# Mutations in a minibinder designed against nuclease PIN

The target is nuclease PIN from Arthrobacter.

Target sequence: MAALFRDGVTTLSECLGAPAGQYEQLAEDLHRRDARISELHFAMLSHVRTSFITPLPREDLCQISRCLVEGFERLDCAAELMALNKVKRLSGRASEQLEVIGRMSDLTASAMGRLSSLSDLDEYCMDMLQLARRAERTHRKWISEDLRNLKPATYVTHRDVADELIHATRELRRISTYVAQILVKES

Starting minibinder sequence: MSINELIAKGEAAARRIIDALRRAAASSSSDDEEREAANAALARDIDELLDLLEELLPKIMQEKDPELIRRGQASFFFFISVAAAAVRSLRRRS

Predicted complex (target, then binder):
Amino acid sequence: MAALFRDGVTTLSECLGAPAGQYEQLAEDLHRRDARISELHFAMLSHVRTSFITPLPREDLCQISRCLVEGFERLDCAAELMALNKVKRLSGRASEQLEVIGRMSDLTASAMGRLSSLSDLDEYCMDMLQLARRAERTHRKWISEDLRNLKPATYVTHRDVADELIHATRELRRISTYVAQILVKES
Amino acid sequence: MSINELIAKGEAAARRIIDALRRAAASSSSDDEEREAANAALARDIDELLDLLEELLPKIMQEKDPELIRRGQASFFFFISVAAAAVRSLRRRS
């Protein structure tokens, strides 16, 4: 975290030649948010280690956290690709995929609140699997339609965006495998 | 505020953050004013979520009901993951 932050500030200052004060303030705000996140994360992990009330398996929670971060990062990558390539309009399939991602995120948020009782987590895992299957079908339709309807260079650009979105759904689906592991371990 | 109330508020903030990430992936805005406003709103939602987590943590640590502890811990990890992803997104937009 700190090394990446420092590298980012240095790069901006060197490339722009701009007043370092403005970029320094922005970088400090982002650094402060990262520090808050790291402190909170460490404090919770320390609490989990010392608690006799056994929380959920630490490894599975960490993997769920990583899948969330990587999945949402793919959304950010998709947005960056659209901006860099000046993509004005995507297929309507993009909206379908983003709806699936939103639904999977909502289900995961709700499932986290239910891990204490383990109730309805089988349904969560089934729902996530079905949404992932829907996303894979949508992705195949999207790529096939764009291949037929777009010029090659435009197709490649739109495919790169579509690929980021399907990778987001695959990370979110992977969460359900860790929830399933928790269910086995706690049964 | 209770653990359950903090979780509910955290879920609302996390939903707004996720929706902001989805909107960015759905379209690209060329309007600098609109982009700056979206980034400011995202930053505020991140700070709200972090404020909620800082309040939630000690309540979880003091709680004795195992179901509330587990629910609080699971939601905490979800919220911290959303906040981390959002900060990375905000850095790239800046």

All structures and outcomes here are computed predictions, and none rests on a binding measurement.

## Candidate 1: p.Leu57Trp

Leu57, in helix 2 of the binder, rests against target Met44. Its replacement by tryptophan is predicted to be strongly deleterious, and the starting design is retained. The model cannot place this variant on the target with confidence, so no new contacts can be assigned. The rigid indole ring may be too large for a space that accommodates leucine.

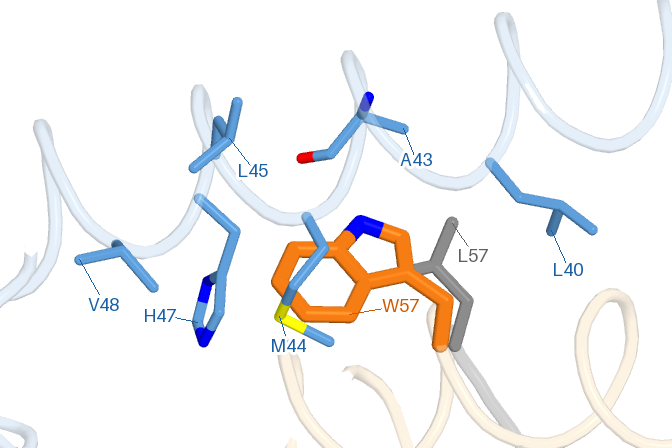
The p.Leu57Trp variant is laid onto the earlier design's pose near target Leu40, Met44 and His47, with the old side chain gray, the new one orange and target residues blue. Throughout, dashed lines are the polar contacts of just the one model drawn; the text follows the consensus of the predictions, so the two can differ.

## Candidate 2: p.Ala74Ile

Ala74, in binder helix 3, contacts target Met112 and Leu115. Isoleucine here is predicted to be neutral and is not carried forward. It keeps those partners and also reaches target Pro55, Leu56 and Ser116, but binder Phe77 loses target Leu61 and binder Phe78 loses target Thr108. The extra local packing may be offset by poorer seating of the nearby aromatic rings.

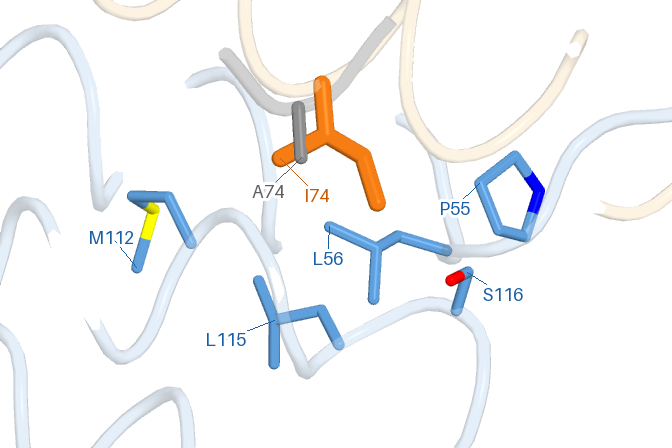
The p.Ala74Ile mutation is shown with target Pro55, Leu56, Met112, Leu115 and Ser116.

## Candidate 3: p.Leu21Arg/p.Asp51Asn/p.Arg71Lys/p.Arg88Lys

Binder Leu21, in helix 1, lies against target Phe72, and Asp51, in helix 2, forms a salt bridge with target Arg36. In binder helix 3, Arg71 only grazes target Met112, Gly113 and Ser116, while Arg88 pairs with target Glu73. The candidate is far inferior by the score and is discarded.

Arg21 stays against target Phe72, hydrogen-bonds to its backbone and forms a salt bridge with target Asp76. Asn51 keeps a hydrogen bond to target Arg36 without the charge pairing, Lys71 contacts target Gly113, and Lys88 no longer bridges to target Glu73. Binder Arg22 also loses its hydrogen bond to the target Leu98 backbone, and binder Ala85 leaves target Phe72. Lost charge pairs and a new charge at a hydrophobic contact could both contribute, but their effects cannot be separated.

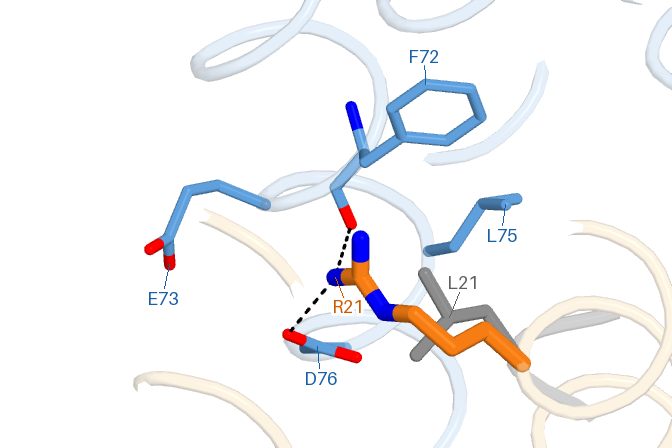
The p.Leu21Arg mutation is shown with target Phe72, Glu73, Leu75 and Asp76.

## Candidate 4: p.Glu67Lys

Glu67, in binder helix 3, makes only marginal contact with target Ser116. The charge reversal is predicted to be beneficial, and this candidate becomes the best design so far. Lys67 is just as loosely associated with Ser116, so the contacts do not explain the gain. A more favorable long-range electrostatic interaction is one possibility.

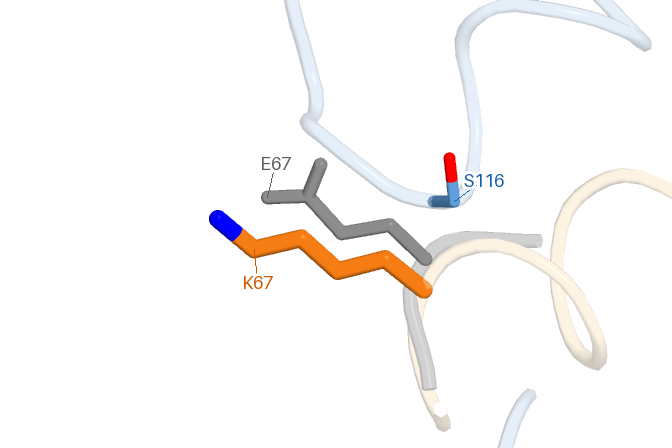
The p.Glu67Lys mutation is shown beside target Ser116.

## Candidate 5: p.Ile18Tyr/p.Asp51Tyr/p.Met61Gln/p.Ser81Glu

Binder Ile18, in helix 1, contacts target Phe72 and Ser105. In helix 2, Asp51 pairs with target Arg36 and Met61 leans on target His47. Ser81, in helix 3, sits against target Ser65 and Leu68 and hydrogen-bonds to the former. Together the mutations are predicted to be strongly deleterious, and none is kept.

No reliable arrangement of the complex emerges. Glutamate may introduce too much bulk and charge at the close-fitting position 81, although the loss of the Asp51 charge or either remaining mutation could also be responsible.

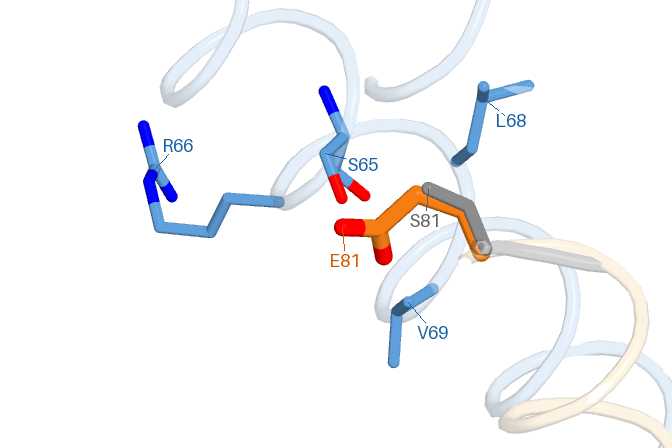
The p.Ser81Glu mutation, with the variant laid onto the earlier design's pose, is shown near target Ser65, Arg66, Leu68 and Val69.

## Candidate 6: p.Glu54Ile

Glu54, in binder helix 2, forms a salt bridge with target Arg36 and lies along target Leu40. By the score, the isoleucine variant is inferior to the best design so far and is dropped. Ile54 touches both target residues but cannot pair with a charge, and the bridge from binder Asp47 to Arg36 disappears too. This suggests that Glu54 helps hold the target arginine within a cluster of binder carboxylates.

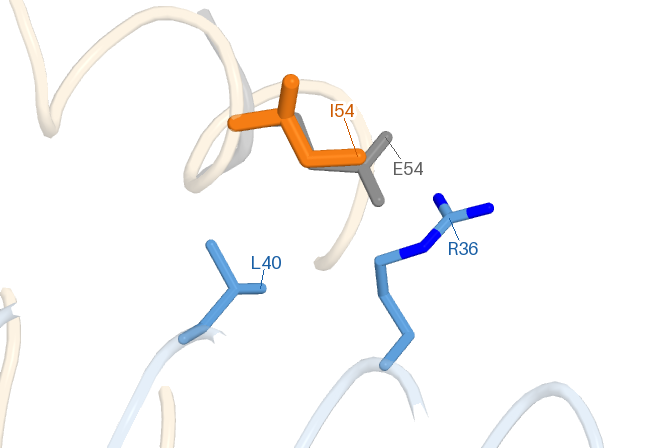
The p.Glu54Ile mutation is shown with target Arg36 and Leu40.

## Candidate 7: p.Arg71Leu

In the best design so far, Arg71 of binder helix 3 rests on target Gly113. Leucine is predicted to be deleterious, so arginine stays. Leu71 preserves the Gly113 contact, but binder Ser28 loses target Met82 and binder Gln73 loses target Met44. These scattered changes could reflect a small shift of the whole binder; the local contacts offer no clear explanation.

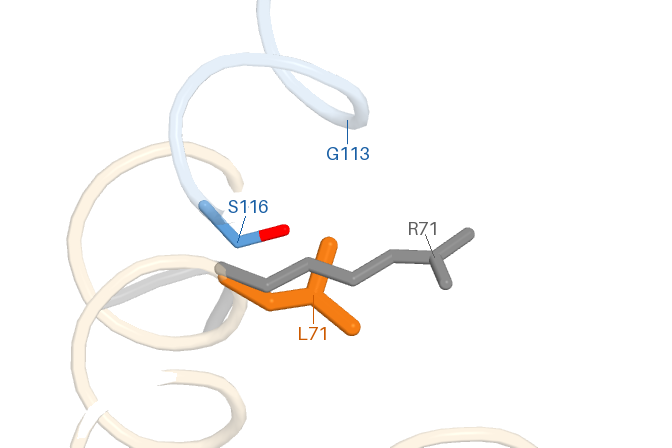
The p.Arg71Leu mutation is shown with target Gly113 and Ser116.

## Candidate 8: p.Arg22Ser/p.Asp47Trp/p.Ser81Tyr/p.Val87Tyr

Binder Arg22, in helix 1, contacts target Leu98 and Gly102 and hydrogen-bonds to the Leu98 backbone. Asp47, in helix 2, bridges to target Arg33 and Arg36. In helix 3, Ser81 adjoins target Ser65 and Leu68, and Val87 meets target Arg33 and Ile37. This combination proves far inferior by the score and is set aside.

Its binding mode cannot be modelled with confidence. Large aromatic side chains replace compact ones while polar anchors are removed, so crowding and lost polar interactions are both plausible causes.

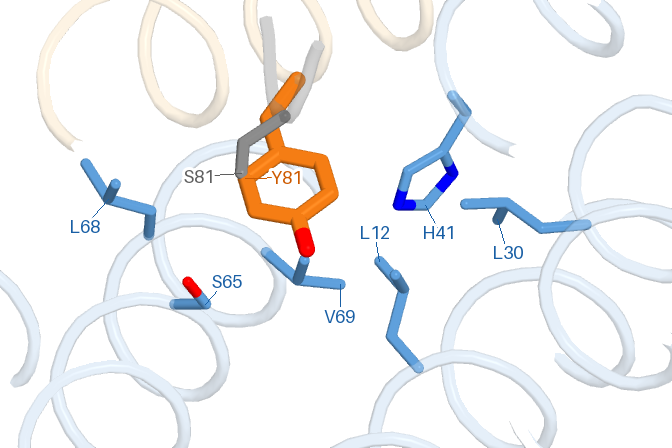
The p.Ser81Tyr mutation is shown with target residues including His41, Ser65, Leu68 and Val69.

## Candidate 9: p.Ala25Ser

Ala25, in binder helix 1, sits against target Leu75. Adding a hydroxyl group is predicted to be deleterious, and alanine is retained. Ser25 hydrogen-bonds to the backbone of target Leu75 and touches target Leu98. Binder Val82 gains contact with target Phe72, but binder Leu21 loses it, and binder Ser81 no longer packs against target Ser65. The new hydrogen bond probably does not repay the cost of placing a polar group among leucines and disturbing nearby packing.

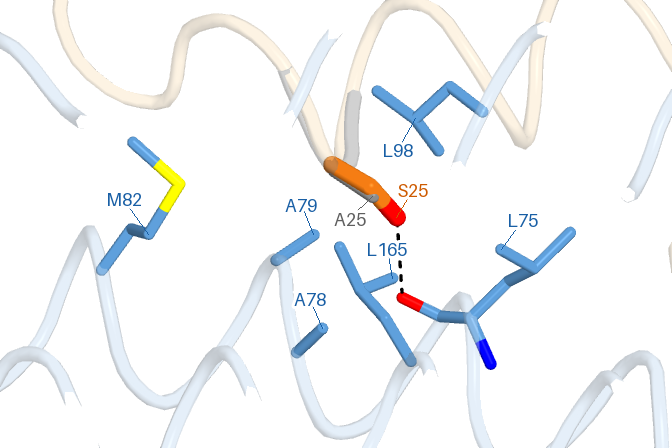
The p.Ala25Ser mutation is shown with target residues including Leu75, Ala79 and Leu98.

## Candidate 10: p.Ile18Leu

Ile18, in binder helix 1, touches target Phe72 and Ser105. Its isomer leucine is inferior by the score and is not adopted. Leu18 keeps Phe72 but loses Ser105. Binder Arg22 also loses its hydrogen bond to the target Leu98 backbone, while binder Arg71 and Ala74 part from target Gly113 and Met112, respectively. Because size and hydrophobicity are essentially unchanged, the β-branched shape of isoleucine seems to matter.

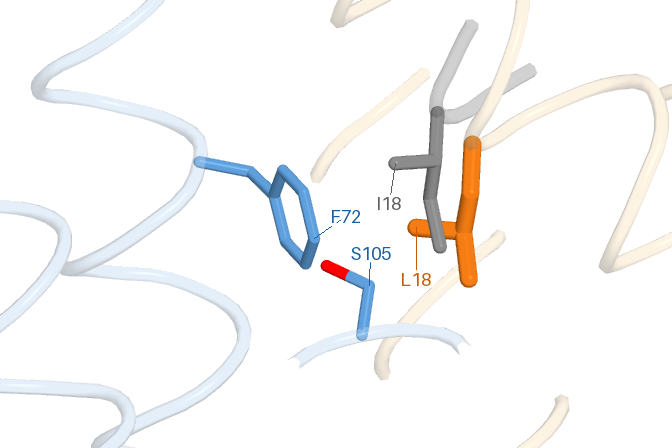
The p.Ile18Leu mutation is shown with target Phe72 and Ser105.

## Candidate 11: p.Glu11Phe/p.Phe78Val/p.Arg91Ala/p.Arg93Tyr

Binder Glu11, in helix 1, brushes target Ala109. In helix 3, Phe78 nestles among target Leu68, Thr108, Ala109 and Met112, Arg91 contacts target Leu30 and pairs with Asp34, and Arg93 has no consistent partner. A strongly deleterious effect is predicted, leaving the best design so far unchanged.

The position of the binder on the target becomes uncertain. Valine would leave much of the Phe78 site empty and alanine cannot maintain the Arg91 salt bridge, but neither mutation is tested alone.

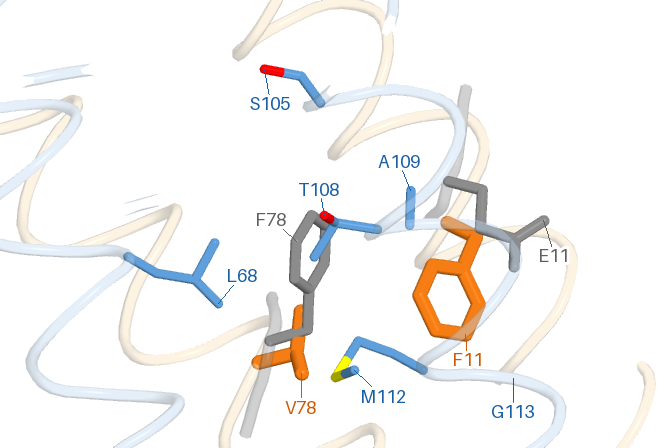
The p.Phe78Val and p.Glu11Phe mutations are shown with target residues including Leu68, Thr108, Ala109 and Met112.

## Candidate 12: p.Ala25Glu/p.Leu50Ala/p.Ala74Met/p.Phe78Tyr

Binder Ala25, in helix 1, contacts target Leu75, and Leu50, in helix 2, lies across target Arg33, Arg36 and Ile37. In helix 3, Ala74 meets target Met112 and Leu115, and Phe78 occupies the site lined by target Leu68, Thr108, Ala109 and Met112. The score rates this candidate far inferior, and it is abandoned.

The prediction yields no dependable complex. Glu25 and Tyr78 would bring polar groups into largely nonpolar surroundings, and Ala50 would remove packing surface. Met74 may add crowding, although the neutral result with isoleucine suggests that some extra bulk fits there.

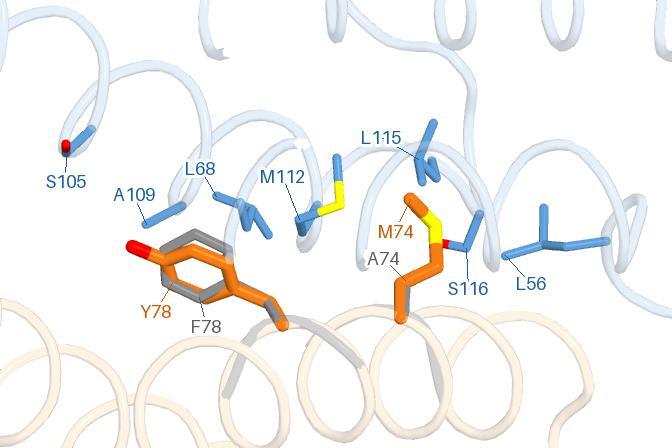
The p.Phe78Tyr and p.Ala74Met mutations, with the variant laid onto the earlier design's pose, are shown near target Leu68, Ala109, Met112 and Leu115.

## Candidate 13: p.Ser75Leu

Ser75, in binder helix 3, scarcely reaches target Met112 and Gly113. The leucine variant is superior by the score and takes over as the best design so far. Leu75 packs against both residues, and binder Arg71 gains a hydrogen bond to the Gly113 backbone, although binder Ser28 loses target Met82. Leucine probably covers a nonpolar patch that serine leaves open, in part because glycine has no side chain to obstruct it.

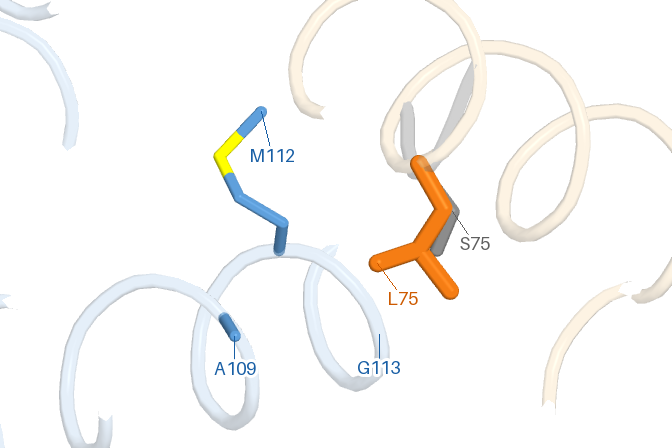
The p.Ser75Leu mutation is shown with target Ala109, Met112 and Gly113.

## Candidate 14: p.Met61Leu

Met61, in binder helix 2, leans on target His47. The exchange for leucine is predicted to be neutral and is not adopted at this step. Leu61 makes the same contact, suggesting that either medium-sized hydrophobic side chain can serve against the histidine ring.

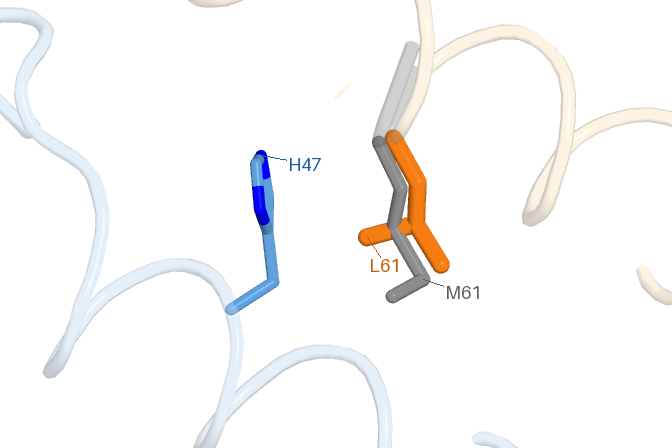
The p.Met61Leu mutation is shown with target His47.

## Candidate 15: p.Glu11Leu/p.Ser28Pro/p.Met61Leu/p.Ser81Gly

Binder Glu11, in helix 1, lightly touches target Ala109, and Ser28, in the following loop, skims target Met82, Ala83 and Val87. Met61, in helix 2, contacts target His47, and Ser81, in helix 3, hydrogen-bonds to target Ser65 and adjoins Leu68. The set is predicted to be beneficial, and all four mutations enter the best design so far.

Leu11 remains peripheral, Pro28 settles against target Met82, and binder Leu61 keeps target His47. Gly81 gives up the hydrogen bond and makes only faint contact with target Ser65, Leu68 and Val69. Meanwhile, binder Gln73 gains target Leu56 and Leu61, and binder Phe77 gains target Cys62. Glycine may let helix 3 sit closer, and proline may stiffen the loop. Since p.Met61Leu alone is neutral, the gain probably involves the other mutations, but none can be credited individually.

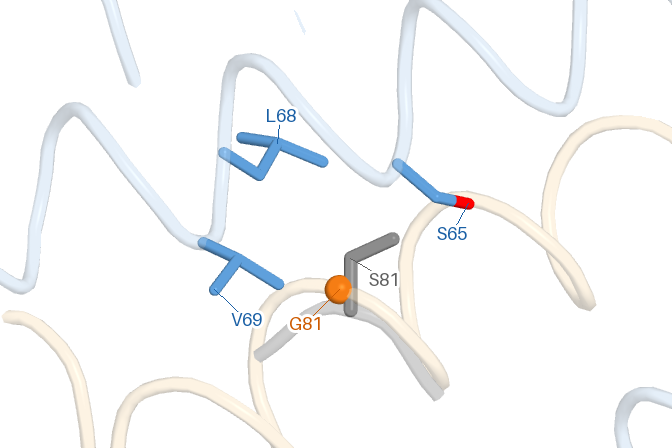
The p.Ser81Gly mutation is shown with target Ser65, Leu68 and Val69.

## Candidate 16: p.Ala24Leu

Ala24, in binder helix 1, is just within reach of target Ala79. Leucine leaves the score essentially unchanged and is not kept. Both Leu24 and binder Pro28 now pack against Ala79, but additional contact at this edge of the interface appears to contribute little.

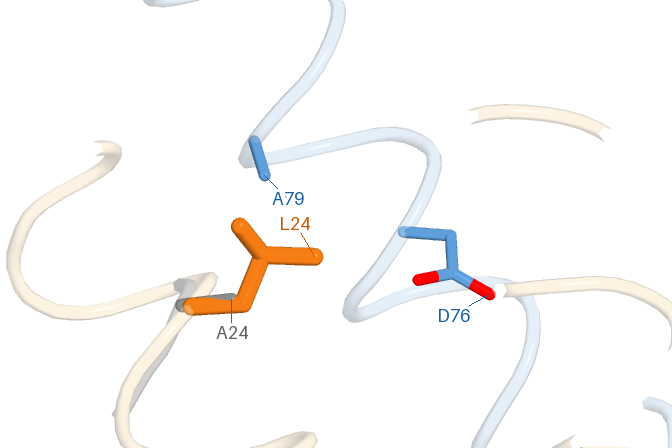
The p.Ala24Leu mutation is shown with target Asp76 and Ala79.

## Candidate 17: p.Leu75Ser

Binder Leu75, in helix 3, covers target Met112 and Gly113. Reversion to serine is predicted to be deleterious, so leucine remains. Ser75 hydrogen-bonds to the target Met112 backbone, binder Leu11 packs against target Ala109, and binder Arg15 and Gln73 gain hydrogen bonds to target Ser110 and His47, respectively. However, binder Gln73 loses its bond to the target Leu56 backbone, and packing is lost between binder Arg22 and target Leu98 and between binder Arg70 and target Ser116. Together with candidate 13, this suggests that nonpolar coverage here is worth more than the added hydrogen bonds.

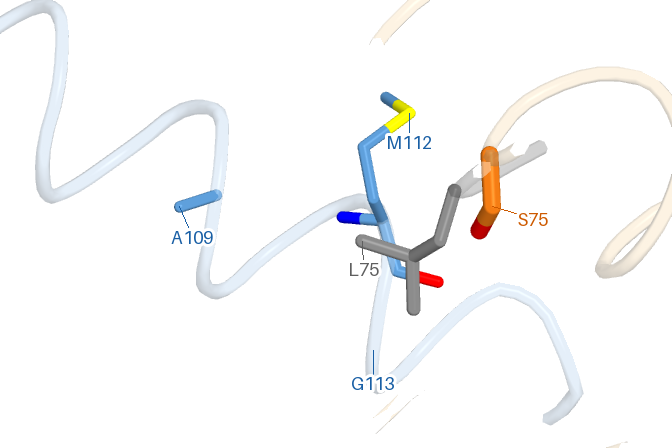
The p.Leu75Ser mutation is shown with target Ala109, Met112 and Gly113.

## Final design

The best design overall is candidate 15, which carries p.Glu11Leu/p.Ser28Pro/p.Met61Leu/p.Glu67Lys/p.Ser75Leu/p.Ser81Gly. It is far superior to the starting design by the score, and its interface is predicted with confidence.

Final sequence: MSINELIAKGLAAARRIIDALRRAAASPSSDDEEREAANAALARDIDELLDLLEELLPKILQEKDPKLIRRGQALFFFFIGVAAAAVRSLRRRS

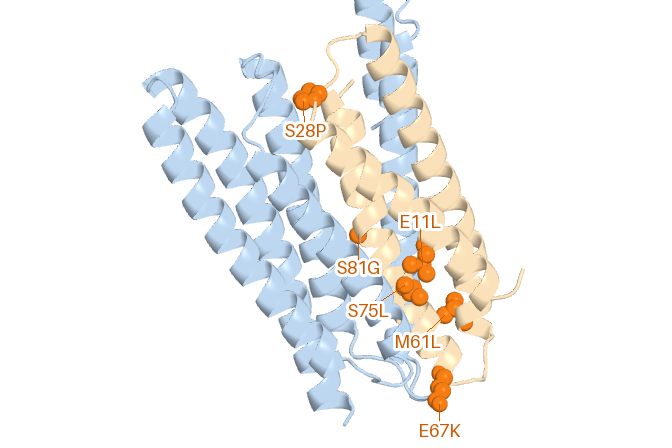
The final complex is shown with the target pale blue, the binder pale orange and side chains that differ from the start as orange spheres.

## What the predictions favor against this target

The modelled interface centers on hydrophobic residues of binder helix 3. Phe76 and Ile80 cover target Leu40, Phe77 sits among target His41, Met44, Leu45, Leu61 and Cys62, and Phe78 lies between target Leu68 and Met112. The predictions favor leucine over serine at binder position 75, against target Met112 and Gly113. Position 81 appears to suit a very small residue, although that evidence comes only from combined mutations.

On the flanking binder helices, the predictions favor isoleucine at 18 against target Phe72, alanine at 25 against target Leu75, and leucine at 57 against target Met44. Binder position 61 accepts methionine or leucine, and larger aliphatic residues at 24 or 74 bring no predicted gain.

Complementary charges border this core. Binder Asp47, Asp51 and Glu54 surround target Arg36, and the acid at 54 is favored over isoleucine. Binder Arg15, Arg70, Arg88, Arg91 and Arg92 pair with target acids, including Asp106, Glu186, Glu73, Asp34 and Asp76. Lysine is preferred to glutamate at binder position 67, and arginine to leucine at 71, for reasons the contacts leave open.

The predictions argue against forcing bulky rings into close-fitting sites, breaking the charge cluster at target Arg36, and trading nonpolar packing for a serine hydrogen bond.